# Mutational analysis of a minibinder against Ogataea topoisomerase I damage affected protein 2

The starting design is a 93-residue minibinder that lays its third strand along a strand of the target, topoisomerase I damage affected protein 2 from Ogataea, and rests its second helix across the target's sheet.

Target sequence: MSALEVDLLNGDKLPVTKTELADQLDTLFKGDVSEYVENVLAKLTQTSSKYKYVVNAHLIDSKEADCGIQSFFGAAWNSSTDGTATLKKELDNGWLVVTIVFLRRE

Starting design: SELLDAALKAIESMLAVIVDDDDDDGDKVEEATVDLGGGNTLEIKIRSHIKDDVVAVIDYTFNLDISEEELEKFIEKASKLAIEAGIKILKNN

Predicted starting complex, target first:
Amino acid sequence: MSALEVDLLNGDKLPVTKTELADQLDTLFKGDVSEYVENVLAKLTQTSSKYKYVVNAHLIDSKEADCGIQSFFGAAWNSSTDGTATLKKELDNGWLVVTIVFLRRE
Amino acid sequence: SELLDAALKAIESMLAVIVDDDDDDGDKVEEATVDLGGGNTLEIKIRSHIKDDVVAVIDYTFNLDISEEELEKFIEKASKLAIEAGIKILKNN
């Protein structure tokens, strides 16, 4: 029912698919961003031991402010191994935007 | 806009504290509520969780009367600041 957008950079290098990330957001987000972040990181860690993660989340309490999603790479990232996922989900009273950076350990 | 610049400065300041003061205590939580005027607020919660090489950074809750373009720029810039801080924390640990 809620609109959900997922955008990946270097998605074919990541340990998860777009569909898996979307399902995890729907399954794990119960209204508390911090709990969702901890739970999604636990799932990612179980899936692969090859990555470190940075997660950033924005909970936007305004239905009128809709925005697009774009994923970012900085020059400091290794574009052959690292990637990002950005998820945007419409909520009853706003939006949730989550960015996950996947940094390959090796 | 002056509103978004103030919000971004608040976020940057809190992230700098977390990056600079992250010692051997494990989980850290910093919280602030910024009143931006005109009914606009920004709630910031920064959490560093270094166990298992993970940094959890942060929910922002805002009630902002701004355009879609301004919101997109804010999310882009705030995300960049948070991600850069997280990478610095991971390199230090």
């Amino acid at each position: 029912m809620s609109a959900l957008e997922v955008d990946l950079l270097n998605g074919d290098k990541l340990p998860v698919t777009k569909t898996e990330l979307a399902d995890q957001l729907d399954t794990l987000f119960k209204g508390d961003v911090s709990e969702y972040v901890e739970n999604v990181l636990a799932k990612l860690t179980q899936t692969s031991s090859k990555y470190k993660y940075v997660v950033n989340a924005h909970l936007i309490d305004s239905k009128e402010a809709d925005c697009g999603i774009q994923s970012f790479f900085g020059a400091a990232w290794n574009s052959s191994t690292d990637g990002t996922a950005t998820l945007k989900k419409e909520l009853d009273n706003g939006w949730l935007v989550v960015t996950i950076v996947f940094l390959r350990r090796e | 806009s002056e509103l978004l610049d103030a919000a971004l400065k608040a976020i940057e300041s809190m992230l700098a504290v977390i990056v600079d003061d992250d010692d051997d205590d494990g989980d850290k939580v910093e919280e602030a509520t910024v009143d931006l005027g005109g009914g606009n607020t920004l709630e910031i919660k920064i959490r560093s969780h270094i166990k298992d090489d993970v940094v959890a950074v942060i929910d922002y809750t805002f009630n902002l009367d701004i355009s879609e373009e301004e919101l997109e720029k804010f999310i882009e810039k705030a995300s960049k600041l948070a991600i850069e801080a997280g990478i610095k924390i991971l390199k230090n640990n």

Binder V55, V57, I58 and Y60 form backbone hydrogen bonds along the target strand from Y53 to L59. From the helix, binder L71, I75 and I83 cover a largely hydrophobic surface that includes target I60, V97 and V101, while binder S79 hydrogen-bonds to target N56 and H58. Salt bridges link binder R47 to target E38 and binder D53 to target R105.

All structures and binding outcomes here come from computed models of the complex, not from measurement. Each candidate is built from and compared with the current lead, initially the starting design.

## 1. Positions 52, 53 and 90

It would seem that D to Y at position 52, D to P at position 53 and L to N at position 90 together leave predicted affinity lower. Binder Y52 reaches target L41 and A42, and binder N90 adds a backbone hydrogen bond with target K52. Proline at 53, however, gives up the salt bridge to target R105 and has no lasting contact, a plausible but unisolated cause.

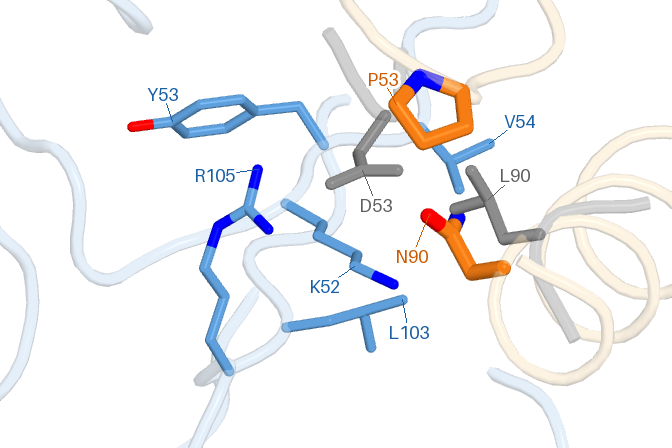
L to N at position 90 and D to P at position 53 near target K52, L103 and R105, with old side chains gray, new ones orange and target residues blue. These views use one predicted model apiece and draw its polar contacts as dashes; only those that persist from model to model count as bonds in the text.

## 2. Positions 57, 58 and 75

With V to A at position 57, I to P at position 58 and I to F at position 75, modelled affinity comes out far behind the current lead. Binder positions 57 and 58 lose their backbone bonds to target V55 and A57, and binder F75 trades target V97 for I69. Proline has no amide hydrogen and fits strands poorly, so disrupted strand pairing is the likeliest explanation.

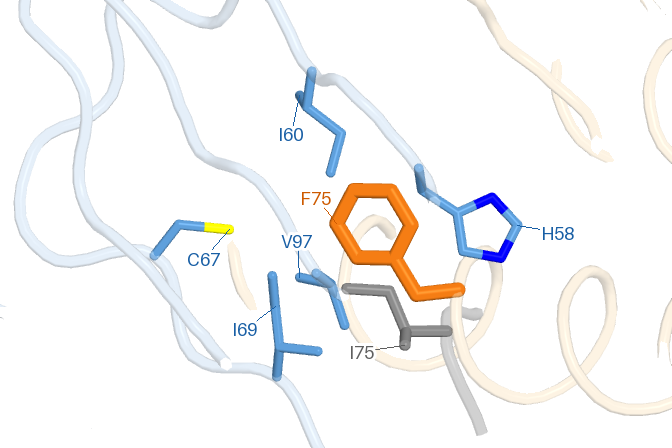
I to F at position 75, with target H58, I60, I69 and V97.

## 3. Positions 72, 76 and 90

E to D at position 72, E to D at position 76 and L to R at position 90: a worse binder, by prediction. Binder D72 meets target C67, and binder D76 stays against target F72. Binder R90 leaves target K52 for a salt bridge with target D82, while binder S79 loses its bond to target H58. That loss may contribute, as may aspartate's low helix propensity.

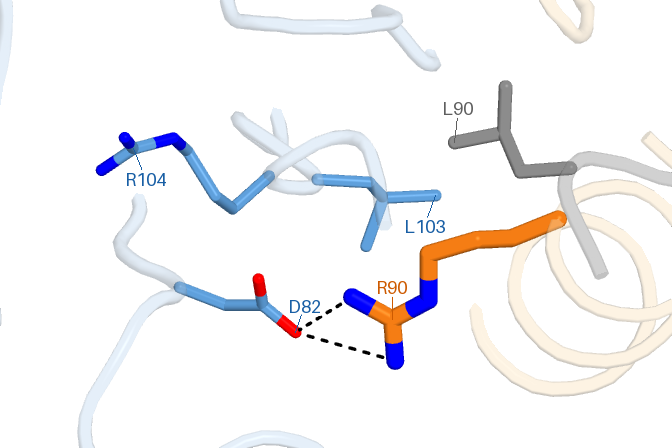
L to R at position 90, with target D82, L103 and R104 and the old binder laid onto the new pose.

## 4. Positions 60 and 72

Y to E at position 60 with E to Q at position 72 is a predicted gain for binding. Binder Q72 hydrogen-bonds to the backbone of target G68, where the glutamate only grazed the loop. Binder E60 gives up the tyrosine's contact with target H58 and its backbone bond to target L59, but binder D53 now pairs with the backbone of target Y53. Neither mutation can be credited alone. Both are carried forward in the new lead.

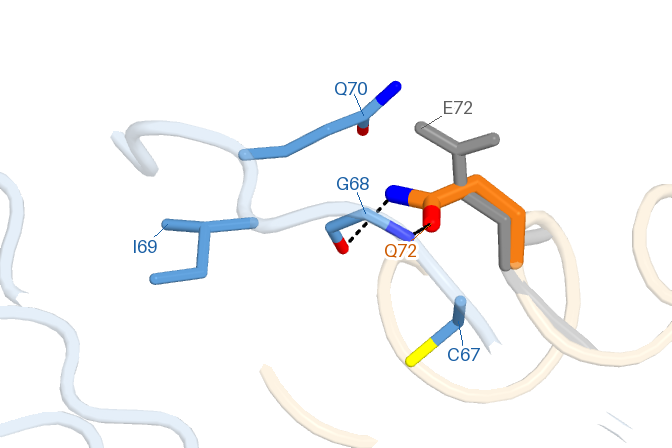
E to Q at position 72, with target C67, G68, I69 and Q70.

## 5. Position 62

F to K at position 62 appears to leave computed affinity higher. The phenylalanine only skims target D61 in the current lead, whereas the lysine lies against it. A positive side chain plausibly suits this acidic neighbor, although no salt bridge is seen. Binder L64 and F74 also gain contact with target I60. This candidate becomes the current lead.

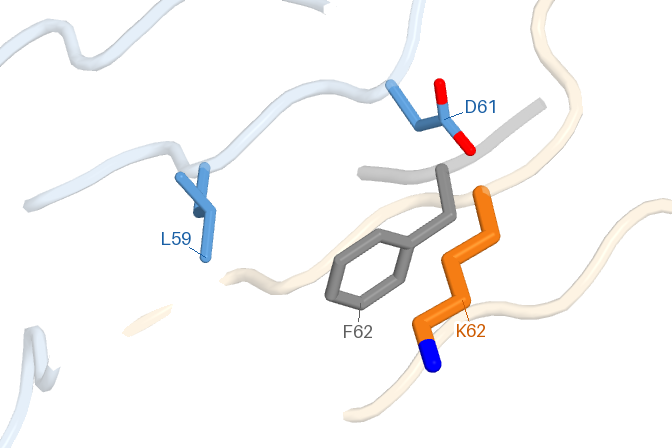
F to K at position 62, with target L59 and D61.

## 6. Positions 48, 54 and 68

The candidate with S to M at position 48, V to A at position 54 and E to K at position 68 comes out ahead in predicted affinity. Binder position 48 stays clear of the target, and binder A54 keeps the valine's contacts with target L41 and Y53. Binder K68 replaces a negative charge beside target D66 with a positive one. Relief of that repulsion is a reasonable, though unisolated, explanation. All three mutations pass into the current lead.

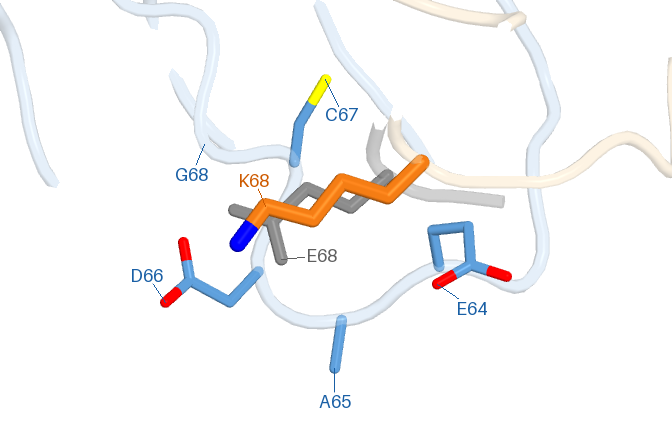
E to K at position 68, with the target loop from E64 to G68, including D66.

## 7. Positions 58 and 91

I to T at position 58 and K to R at position 91: no appreciable change in predicted binding. Binder T58 keeps target V33 and V37 but loses S34, which binder H49 now contacts. Binder R91 only brushes target A76. Threonine, branched like isoleucine, seems an adequate strand residue here. The lead is unchanged.

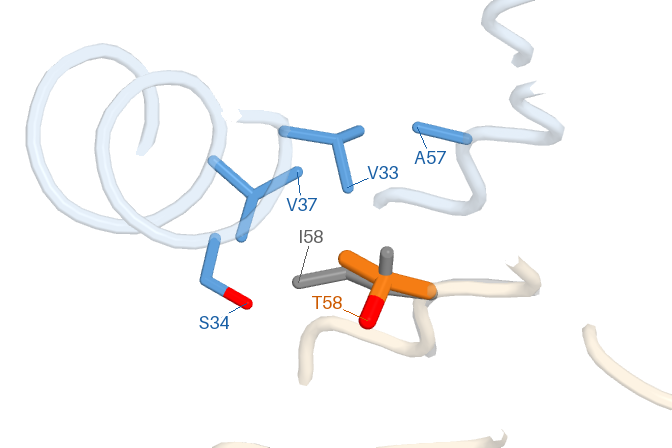
I to T at position 58, with target V33, S34 and V37.

## 8. Positions 55 and 59

V to W at position 55 with D to N at position 59 is a large loss for modelled binding. Both binder positions keep their backbone pairing, and binder N59 bonds to target N56 where the aspartate bonded to target H58. Binder V57 loses its backbone bond with target N56. These small shifts do not explain so large a drop, though the bulky tryptophan may be hard to accommodate.

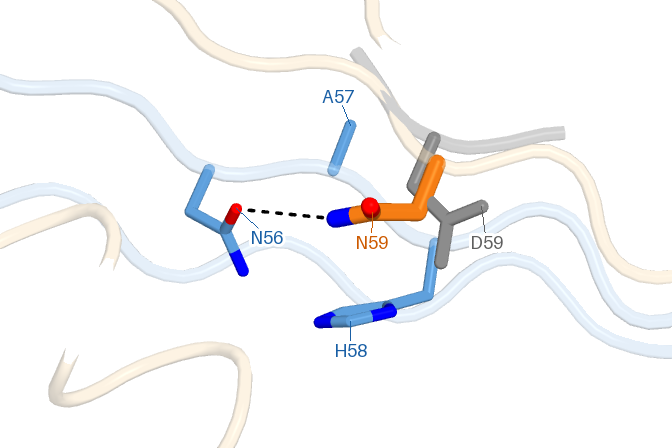
D to N at position 59, with target N56, A57 and H58.

## 9. Position 79

It would seem that S to T at position 79 leaves predicted affinity about where it was. The threonine preserves the hydrogen bond to target H58 and adds contact with target F72 and T99, while binder I83 loses T99. The shared hydroxyl may be what matters. The lead keeps serine.

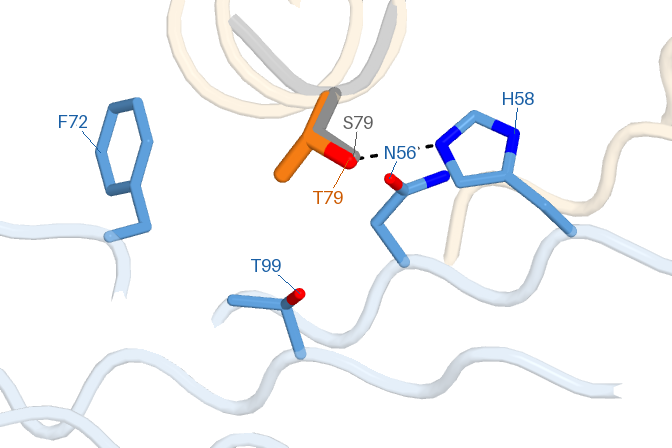
S to T at position 79, with target H58, F72 and T99.

## 10. Position 58

The computed affinity of the candidate with I to T at position 58 alone comes out roughly even with the current lead. Threonine again holds target V33 and V37 without S34, and binder H49 bonds to target E38. This confirms that the models tolerate the smaller side chain, but it is not carried forward.

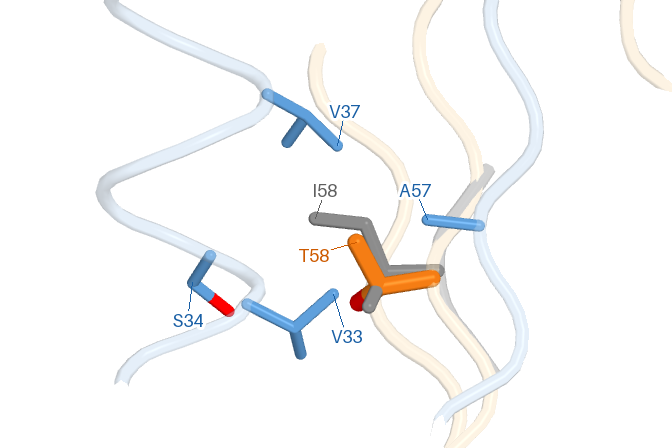
I to T at position 58, with target V33, S34, V37 and A57.

## 11. Position 60

E to L at position 60: a weaker binder in the model. The leucine stays against target L59 but loses the glutamate's contact with target V33. Since tyrosine was also replaced here in an improved candidate, the site may prefer a flexible polar residue to a bulky, less polar one.

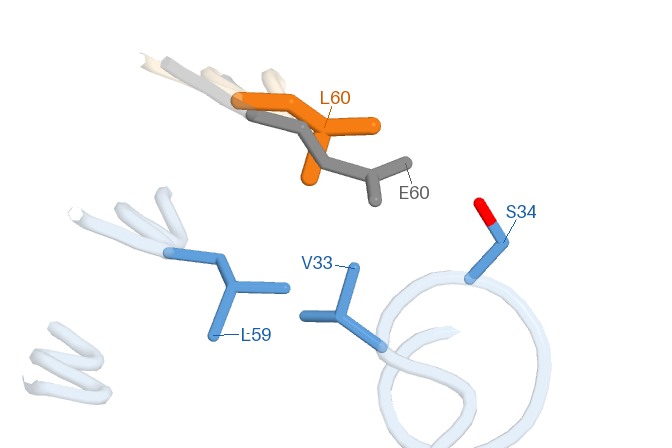
E to L at position 60, with target V33, S34 and L59.

## 12. Positions 58 and 79

I to T at position 58 with S to T at position 79 is predicted to be about binding-neutral. Binder T58 retains target V33 and V37, and binder T79 bonds to target H58 while touching target T99. Combining these individually tolerated mutations brings no evident benefit, and the lead stands.

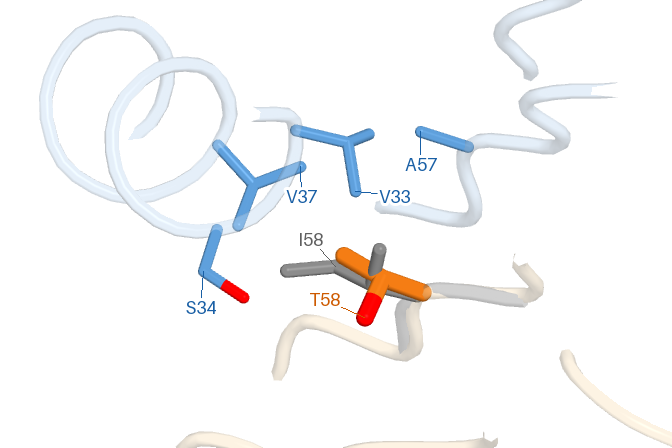
I to T at position 58, shown with target V33, S34 and V37.

## 13. Position 78

A to Q at position 78 seems to leave modelled affinity lower. The alanine only grazes target H58, whereas the glutamine hydrogen-bonds to target N56 and H58. Meanwhile, binder V57 and D59 lose their respective bonds to those same residues. The longer side chain probably competes with the existing network.

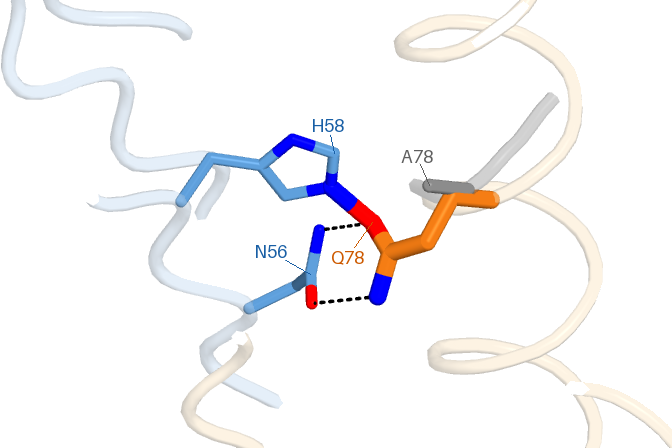
A to Q at position 78, with target N56 and H58.

## 14. Position 64

With L to Y at position 64, predicted affinity falls behind the current lead. The leucine lightly touches target I60, D61 and S62, but the tyrosine finds no stable partner. Binder F74 also loses target I60. The ring may disturb local packing, although the contacts give no firm explanation.

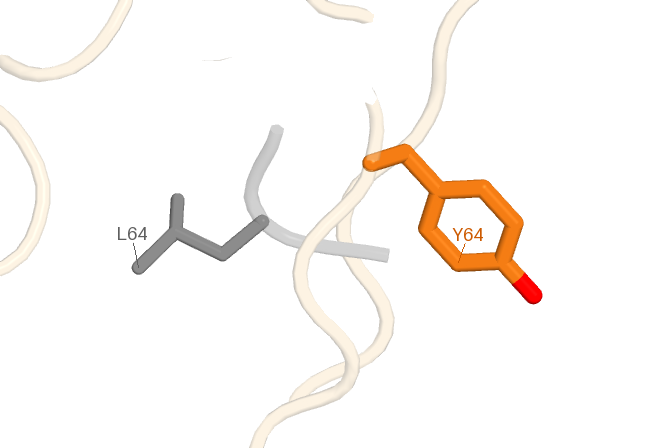
L to Y at position 64, with the old binder laid onto the new pose and no target residue close enough to draw.

## 15. Positions 56 and 75

A to G at position 56 and I to V at position 75: essentially no change in computed binding. Binder position 56 remains only marginally in contact with the target. Binder V75 loses target I60 and I69 but keeps V97, suggesting that a shorter branched side chain suffices. Neither mutation is retained.

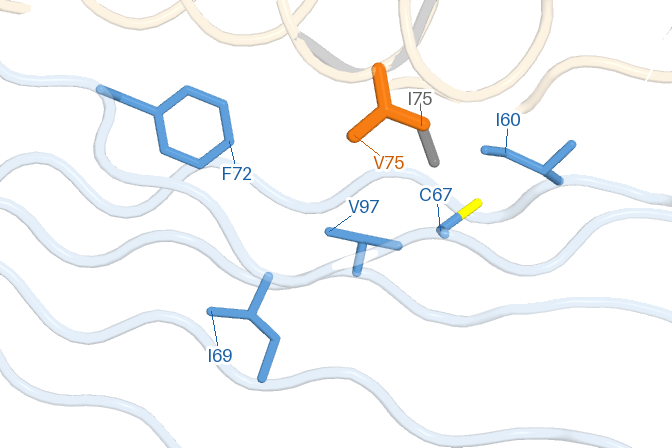
I to V at position 75, with target I60, I69 and V97.

## 16. Position 82

A to G at position 82 is close to binding-neutral in the prediction. Both residues only skim target N56, so the methyl group apparently contributes little to the interface. The lead keeps alanine.

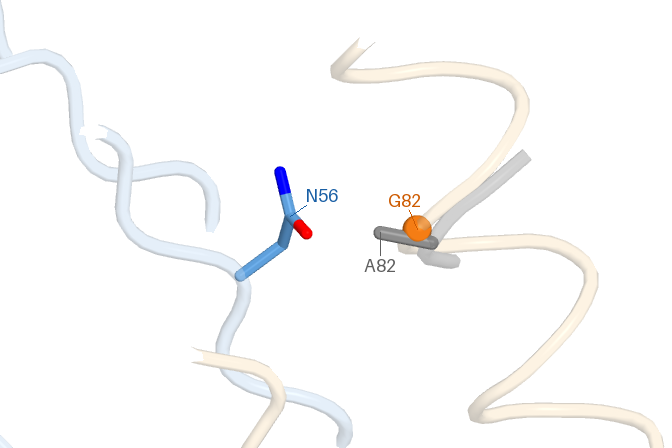
A to G at position 82, with target N56.

## 17. Position 71

It would seem that L to Q at position 71 leaves expected affinity much where it was. The leucine lies against target I60 and C67. The glutamine instead meets target I69 and W95 and hydrogen-bonds to the backbone of target G68, which may offset the lost hydrophobic contact. The lead is unchanged.

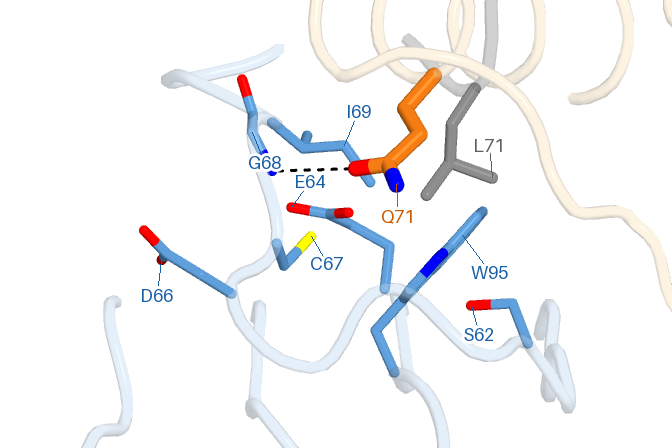
L to Q at position 71, with target C67, G68, I69 and W95.

## 18. Positions 56 and 59

The candidate with A to G at position 56 and D to I at position 59 comes out about even in predicted affinity. Binder G56 stays peripheral. Binder I59 loses the hydrogen bond to target H58 but still lies against it and pairs with the backbone of target A57 and L59. That bond thus looks dispensable, which turns suspicion in candidate 8 toward the tryptophan. The lead stands.

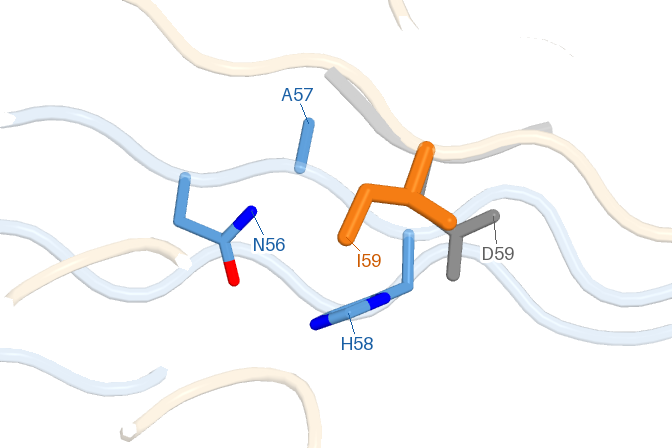
D to I at position 59, with target N56, A57 and H58.

## 19. Positions 56, 59 and 68

A to H at position 56, D to S at position 59 and K to A at position 68: a poorer binder, as modelled. Binder S59 preserves the aspartate's contacts, while binder A68 only grazes target D66. Binder H56 presses against target V37, E38 and L41, and binder A54, I58 and E60 each lose contact with that target helix. Crowding by histidine and removal of the lysine are both plausible causes.

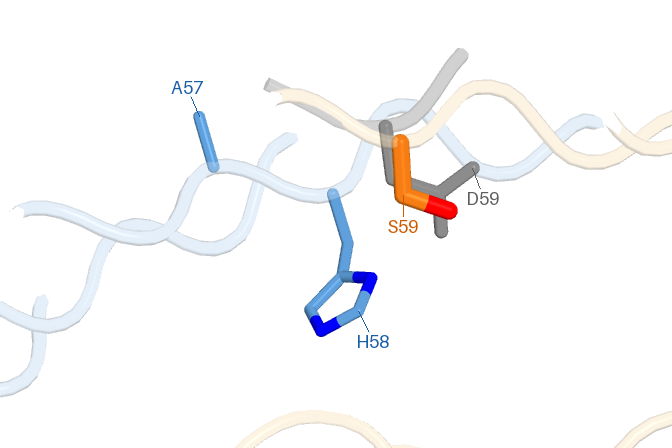
D to S at position 59, with target A57 and H58.

## The final design

Candidate 6 is the overall best, with a confidently modelled interface and predicted binding far better than the start. It carries S to M at position 48, V to A at 54, Y to E at 60, F to K at 62, E to K at 68 and E to Q at 72.

Final sequence: SELLDAALKAIESMLAVIVDDDDDDGDKVEEATVDLGGGNTLEIKIRMHIKDDAVAVIDETKNLDISKEELQKFIEKASKLAIEAGIKILKNN

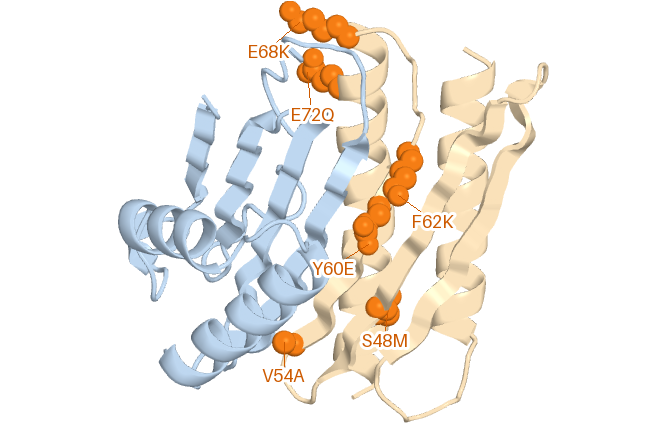
The whole final complex, with the target pale blue, the binder pale orange and side chains that differ from the start as orange spheres.

## What the target wants from a binder

The predictions favor continuous strand pairing, with binder positions 53, 55, 57, 59 and 61 bonding to the target backbone from Y53 to D61. Along this strand they favor aspartate at 53 for target R105, a small residue at 56, isoleucine or threonine at 58 against target V33 and V37, and glutamate over leucine at 60. Position 59 accepts aspartate or isoleucine.

On the binder helix, the models favor a branched aliphatic residue at 75 over target V97 and a small hydroxyl residue at 79 for target H58. The best design also places I83 and I87 against target W77, and position 71 takes leucine or glutamine. Near the target's acidic D61 and D66, lysine is favored at binder 62 and, less certainly, at 68.

The predictions argue against glutamine at binder 78 and tyrosine at 64. Proline at 53 or 58, tryptophan at 55 and histidine at 56 also look best avoided, although each appears only alongside other mutations.